# A nanobody against a bacterial DUF4911 domain-containing protein

The target, a DUF4911 domain-containing protein or one domain of it: MKFLTTFKISKGFDGWLQLIDDLQPYMDKYGYKMLFASTNDDETVVYDLGEANDPDMAMKMLSEPDVINMRKEAGVDLESQEVLSTISKHKIW

The starting nanobody, a VHH of 124 residues: DVQLVESGGGLVQPGGSLRLSCAASGFTFRIKEMGWFRQAPGKEREFIGAIMWKINLAYYAVSEKGRFTISRDNSKNTLYLQMNSLRPEDTAVYYCAASRRMTMSPSPEIFHYWGQGTLVTVSS

Predicted starting complex, target first:
Amino acid sequence: MKFLTTFKISKGFDGWLQLIDDLQPYMDKYGYKMLFASTNDDETVVYDLGEANDPDMAMKMLSEPDVINMRKEAGVDLESQEVLSTISKHKIW
Amino acid sequence: DVQLVESGGGLVQPGGSLRLSCAASGFTFRIKEMGWFRQAPGKEREFIGAIMWKINLAYYAVSEKGRFTISRDNSKNTLYLQMNSLRPEDTAVYYCAASRRMTMSPSPEIFHYWGQGTLVTVSS
């Protein structure tokens, strides 16, 4: 299942991309995959497309104390998170 | 504004089942997500699960998803929690909560509306 998600960041997009690399073991463990990510002009908001094999496992990953701390330290505003839509199809040209 | 009222709590034996209800009223068009939390004495509120209302998609953060099931009746603006195979450690006040956003987040701070709670006691 694919989710289009947005949230605020305070340490820029490159810092967030490093977070995603660092989170790879957790994403593998919980069956989550980042398909696409983008940011606005001043790099204060991320829009990403993620795929979860199981939404329950994705929630469990987000609830891990280490994941929570890593996201906060990378500048993610956890309270700003919003699922804009579930996604059935996507294409990149 | 939005009001949430939980019902269905009570005393149940270990291994038993109970169905909780949460009726939403007022400006219910604002609700994008509804969920269940619980709080045992002396503990923090614990996220159980939520449902993205429009798409009828439930997800669960704690407990076996085979034991607890979240569902909704859109025509009645009512959220349900079916609890099976109950254990004494499930004893808590159960809260219904609603958000103006689909969040996929276990944090109570992002839920905008709360019910008063209903007590579930699991004891012999």

The site took in a helical face of the target from Pro55 to Ser63, with Ile68 nearby. It also included a helical turn at Leu78 to Ser80, the loop residue Gln81, and strand residues Met1, Phe3 and Glu82 to Thr86. Numbering runs sequentially along each chain and follows no antibody scheme.

Nothing was measured in a lab: the structures were predicted, and each effect was judged by a computed score. Every candidate was built on the best design so far, the incumbent, and compared with it.

## The CDR3 and CDR2 loops

The first candidate carried p.Thr103Pro + p.Ser105Arg in CDR3. The starting nanobody could not be placed reliably on the target, so neither original residue had contacts to assign. The pair was inferior by the score. Its placement was also uncertain, which left no structural explanation.

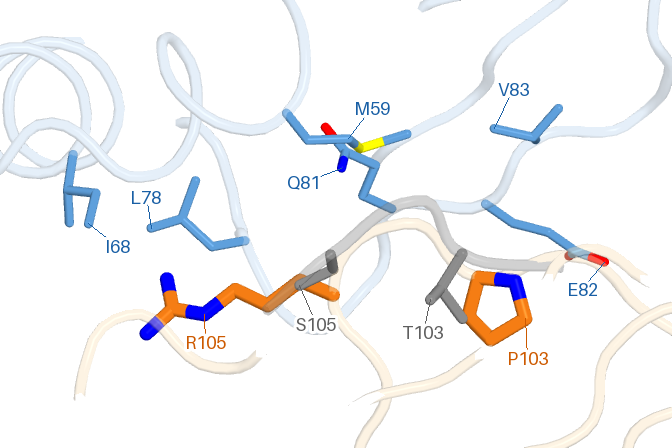
The p.Thr103Pro + p.Ser105Arg substitutions, with old side chains in gray, new ones in orange, and target residues including Met59, Leu78 and Gln81 in blue. These views use one predicted model apiece and draw its polar contacts as dashes; the text goes by what most predictions agree on, which may be fewer bonds.

Next came p.Leu57Met + p.Arg101Tyr, in CDR2 and CDR3 respectively, again at positions without known partners. By the score this was inferior to the start, which remained the incumbent. No dependable binding mode emerged, and the effects of the two substitutions could not be separated.

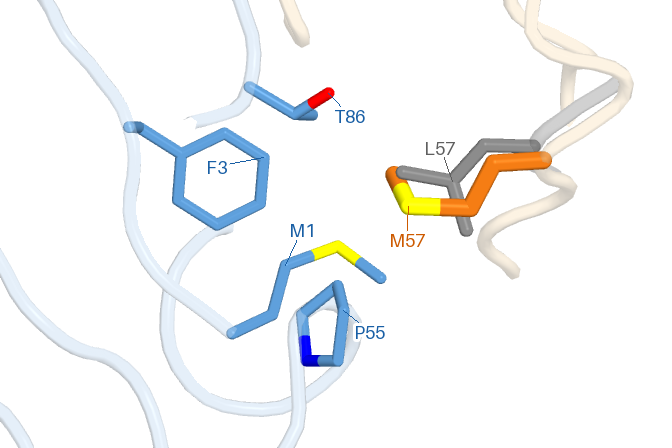
The p.Leu57Met substitution with target Met1, Phe3, Pro55 and Thr86.

The substitution p.Met104Phe changed a CDR3 methionine whose contacts were likewise undefined. It proved far superior by the score and became the incumbent. The nanobody now had a credible placement, with Phe104 lying against target Phe3, Pro55, Ala58, Met59 and Leu62 and its backbone hydrogen-bonded to target Gln81. A broad, rigid ring probably filled this hydrophobic pocket between helix and strand better than a slender, flexible methionine, giving the loop an anchor.

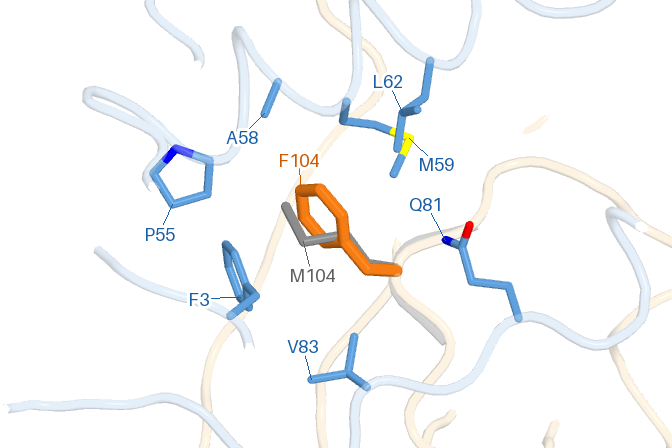
The p.Met104Phe substitution among target Phe3, Pro55, Ala58, Met59, Leu62, Gln81 and Val83.

## Target Gln81 to Thr86, and CDR2

Beside that ring, p.Thr103Val replaced a threonine whose backbone hydrogen-bonded to target Gln81. The score rated the candidate inferior. Valine kept the same bond, so the contacts did not explain the loss. Because the two side chains are nearly the same shape, the threonine hydroxyl may have mattered, perhaps for the conformation or solvation of the loop.

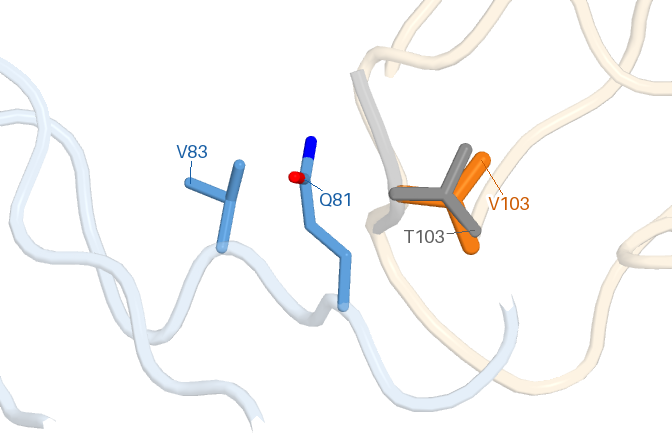
The p.Thr103Val substitution beside target Gln81 and Val83.

In CDR2, p.Asn56Asp altered a residue with no persistent partner on the target. The result was about level by the score, and the incumbent stayed. Aspartate found no regular partner either, so the added charge presumably lay too far from the target to count.

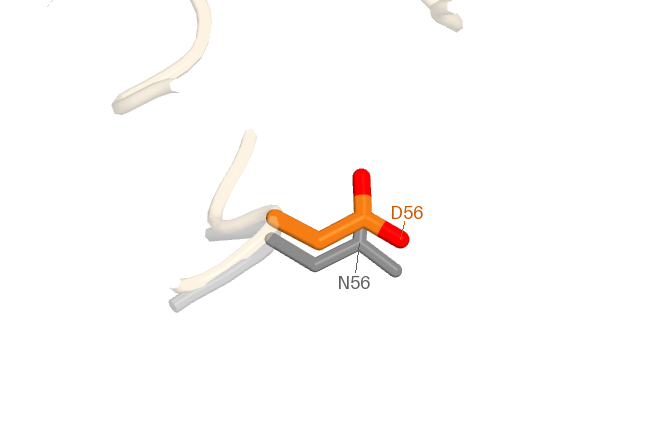
The p.Asn56Asp substitution, with no target residue near enough to be drawn.

The following candidate combined p.Arg101Lys + p.Thr103Val. Binder Arg101 had hydrogen-bonded to the backbone of target Glu79 and rested against target Glu82, while Thr103 made its backbone bond to target Gln81. This combination came out inferior by the score. Lys101 kept the Glu82 contact but lost the hydrogen bond, and Val103 retained its own. Elsewhere, binder Met52 reached target Phe3, binder Pro106 left target Leu62, and binder Glu109 came near the similarly charged target Glu79. Valine had already been unfavorable alone, so the loss could not be pinned on lysine.

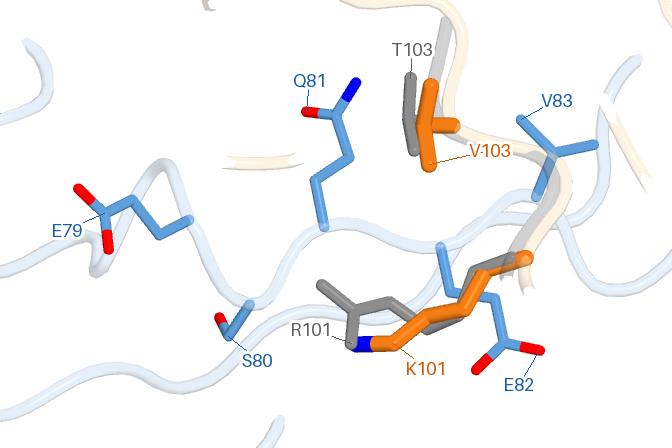
The p.Arg101Lys + p.Thr103Val substitutions along target Glu79 to Val83.

With p.Met102Val, the change fell on a CDR3 residue that lay against target Val83 and shared a main-chain hydrogen bond with it. Valine was inferior by the score. Both local interactions survived, but binder Met52 shifted from target Val83 to Phe3, binder Phe104 lost target Phe3, and the binder's framework Val62 lost target Asp56. The shorter, branched side chain may have changed how its neighbors sat.

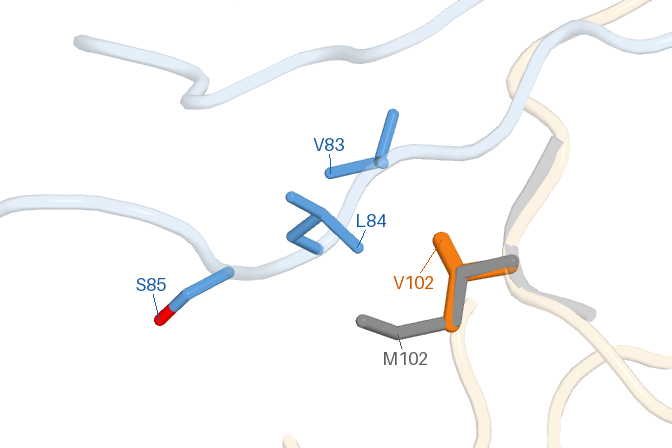
The p.Met102Val substitution with target Val83, Leu84 and Ser85.

Back in CDR2, p.Ile55Val + p.Ala58Ile changed residues that only grazed target Thr86 and Asp56, respectively. This candidate was superior by the score, and both substitutions were carried forward. The new side chains touched the same partners just as lightly, and binder Val62 lost its contact with target Asp56. Those contacts did not account for the gain. An effect on the nanobody's own packing was possible, but neither substitution could be credited alone.

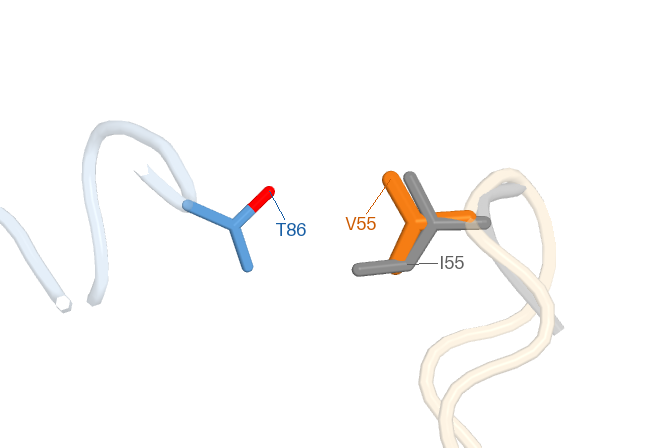
The p.Ile55Val substitution near target Thr86.

## CDR3 at the helical face and Gln81

The pair p.Phe104Met + p.Glu109Ser altered two parts of CDR3. Phe104 had occupied the hydrophobic pocket, and Glu109 had lain against target Glu79, acid beside acid. By the score, the candidate was far inferior. Met104 kept the backbone bond to target Gln81 but reached only Pro55 and Met59 in the target's pocket. Ser109 stayed against target Glu79 and hydrogen-bonded to it. Since that exchange looked chemically benign, and methionine had done much worse than phenylalanine before, losing the ring was the likelier cause.

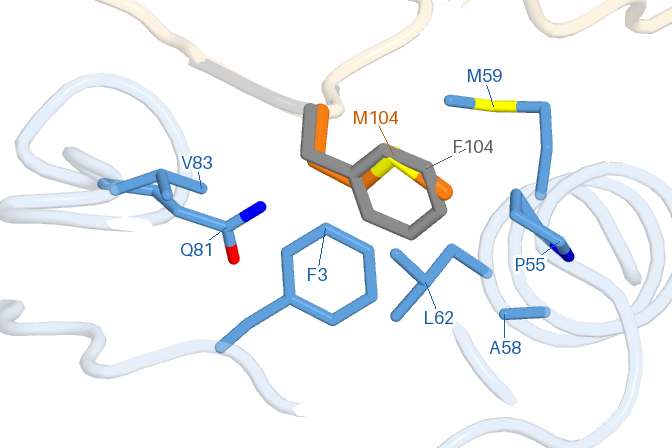
The p.Phe104Met substitution with target residues including Phe3, Pro55, Met59 and Leu62.

In p.Phe104Leu + p.Pro106Ile, the pocket residue changed together with a CDR3 proline that sat against target Met59, Leu62 and Ser63. The outcome was far inferior by the score, and the nanobody could no longer be placed with confidence. There were thus no new contacts to interpret or to divide the blame. Both replacements were hydrophobic, which suggested that this surface also demanded a particular shape.

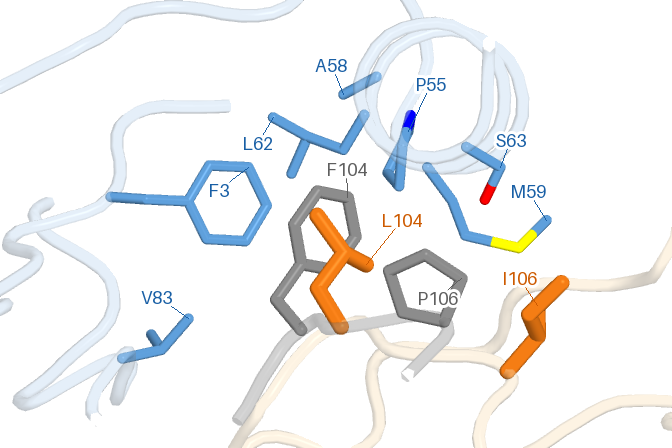
The p.Phe104Leu + p.Pro106Ile substitutions with target residues including Phe3, Met59, Leu62 and Ser63.

The single substitution p.Thr103Ala shortened the threonine whose main chain bonded to target Gln81. Alanine was inferior by the score. The bond persisted, although binder Ile110 no longer rested on Gln81. Valine and alanine had now each kept the bond and still lost ground, consistent with an indirect role for the threonine side chain in organizing the loop.

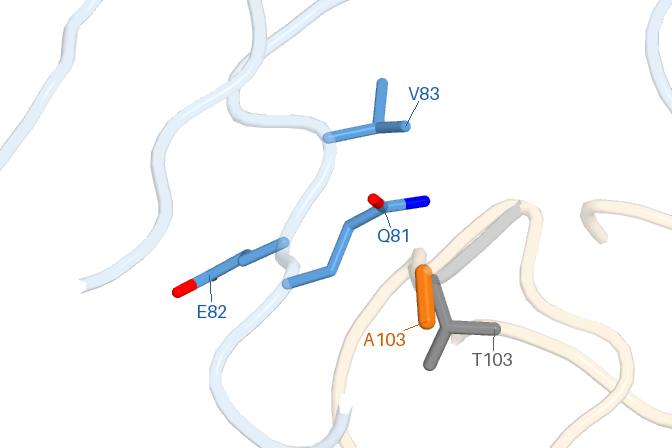
The p.Thr103Ala substitution beside target Gln81, Glu82 and Val83.

Then p.Pro106Tyr changed only the proline facing target Met59, Leu62 and Ser63. The score judged it far inferior. Tyrosine retained Met59 and Ser63 but lost Leu62, and the disturbance spread: the binder's framework Phe47 left target Met59, Phe104 left target Phe3, and Glu109 no longer lay against target Glu79. A compact proline that restricts the backbone probably let CDR3 sit close to the helix in a way that bulkier residues could not.

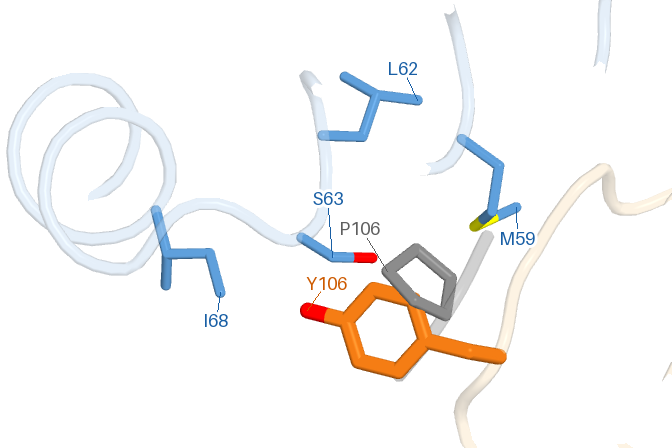
The p.Pro106Tyr substitution with target Met59, Leu62, Ser63 and Ile68.

## Around target Leu78 and Glu79

Further along CDR3, p.Ile110Asn replaced an isoleucine that leaned on target Glu79 and Gln81. It was inferior by the score, and by a wide margin. Asparagine stayed against Glu79 and gained a hydrogen bond to the backbone of target Leu78, but gave up Gln81. Glutamate and glutamine have methylene groups that a nonpolar side chain can cover, and the new bond apparently did not repay the lost packing and the cost of stripping water from an amide.

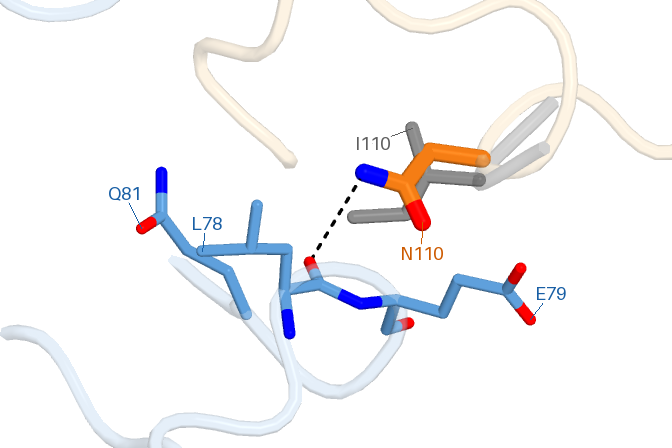
The p.Ile110Asn substitution with target Leu78, Glu79 and Gln81.

Another CDR3 candidate carried p.Arg101Lys + p.Ser107Leu. Arg101 had bonded to the backbone of target Glu79 and touched target Glu82, whereas Ser107 had no lasting target contact. Superior by the score, this pair became the incumbent. Lys101 hydrogen-bonded to the backbones of target Glu79 and Gln81 while keeping Glu82, and Leu107 settled against target Leu78. The new hydrophobic contact, the added bond, or both could have helped. Lysine had not made these bonds alongside Val103, so its contribution seemed to depend on the rest of the loop.

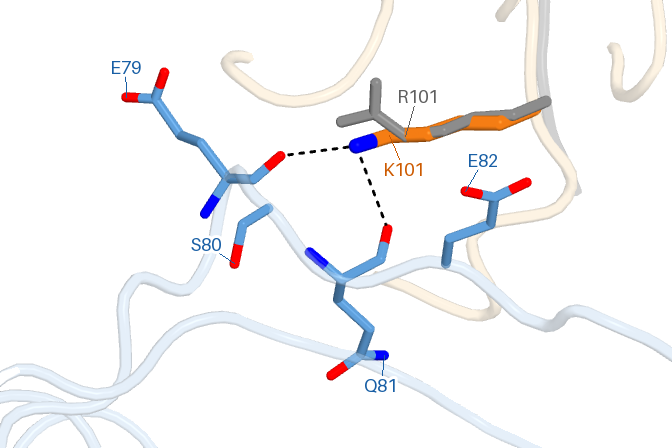
The p.Arg101Lys substitution with target Glu79, Ser80, Gln81 and Glu82.

The substitutions p.Val55Thr + p.Leu107Arg changed the CDR2 valine that brushed target Thr86 and the leucine lying on target Leu78. The result was far inferior by the score. Thr55 still only skimmed Thr86, while Arg107 kept Leu78 but brought its positive charge near target Lys72. Binder Glu109 also moved close to the like charge of target Glu79, and Pro106 lost target Leu62 and Ser63. Repulsion that displaced CDR3 was a plausible reading, though a cost from threonine could not be excluded.

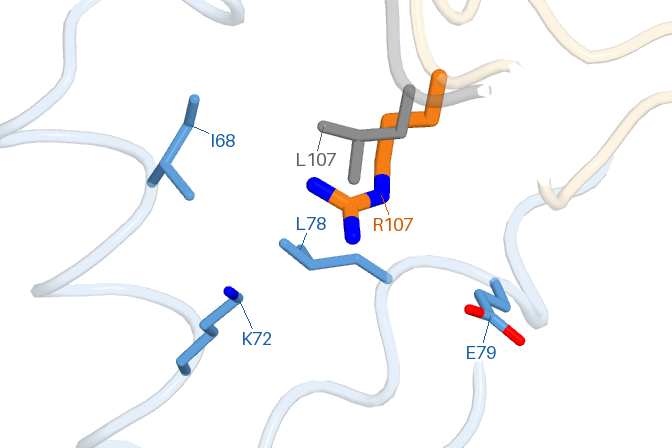
The p.Leu107Arg substitution among target Ile68, Lys72, Leu78 and Glu79.

With p.Phe104Leu + p.Leu107Met, both the ring in the pocket and the leucine on target Leu78 were exchanged. The score placed this candidate far below the incumbent. Leu104 held target Phe3 and Met59 and the backbone bond to target Gln81, but missed target Pro55, Ala58 and Leu62. Met107 made only glancing contact with target Ile68 and Leu78. Packing had thinned at both positions, and either could have contributed.

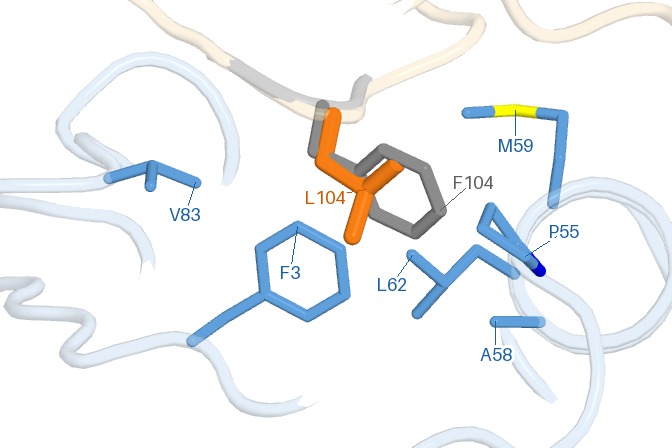
The p.Phe104Leu substitution with target Phe3, Pro55, Ala58, Met59, Leu62 and Val83.

## The interface as a whole

The best design carried p.Ile55Val + p.Ala58Ile + p.Arg101Lys + p.Met104Phe + p.Ser107Leu. It was far superior to the start by the score, and its interface was predicted with confidence.

Its sequence: DVQLVESGGGLVQPGGSLRLSCAASGFTFRIKEMGWFRQAPGKEREFIGAIMWKVNLIYYAVSEKGRFTISRDNSKNTLYLQMNSLRPEDTAVYYCAASRKMTFSPLPEIFHYWGQGTLVTVSS

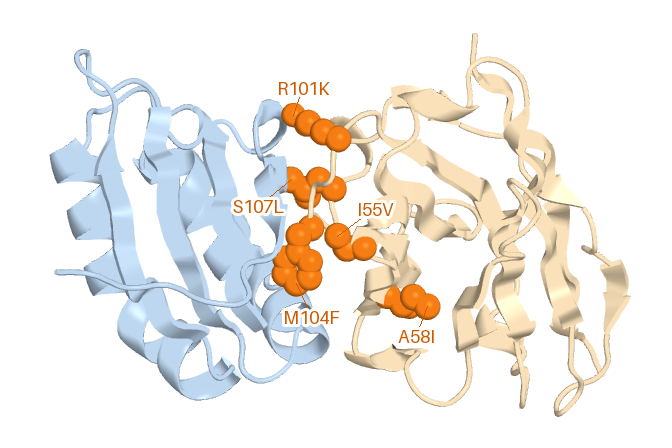
The whole final complex, with the target in pale blue, the binder in pale orange, and side chains that differ from the start as orange spheres.

Above all, the predictions favored phenylalanine at binder position 104, filling the pocket lined by target Phe3, Pro55, Ala58, Met59 and Leu62. This was the only gain traced to a single substitution. Around it they favored a compact proline at 106 against the helix, a nonpolar isoleucine at 110 over target Glu79 and Gln81, and methionine at 102 and threonine at 103, whose backbones bonded to target Val83 and Gln81, respectively. Lysine at 101, bonding to the target backbone, and leucine at 107, covering target Leu78, were favored as a pair. So were binder Val55 and Ile58, for reasons that remained unclear.

Outside CDR3, the modelled interface drew on binder Phe47 and Tyr59 against target Met59, binder Met52 against target Val83, and binder Leu57 against target Met1 and Phe3. The backbone of binder Tyr60 bonded to target Asp56, and binder Val62 met target Asp56 and Lys60. None of these positions was varied alone, so their preferences stayed open.

The predictions disfavored an aliphatic residue in place of the ring at 104, bulk at 106, a polar amide at 110, a short branched residue at 102, and loss of the threonine at 103. Less certainly, they argued against a positive charge at 107 near target Lys72. Overall they favored closely fitted nonpolar side chains on a CDR3 held by backbone hydrogen bonds, and an extra polar contact did not make up for losing that fit.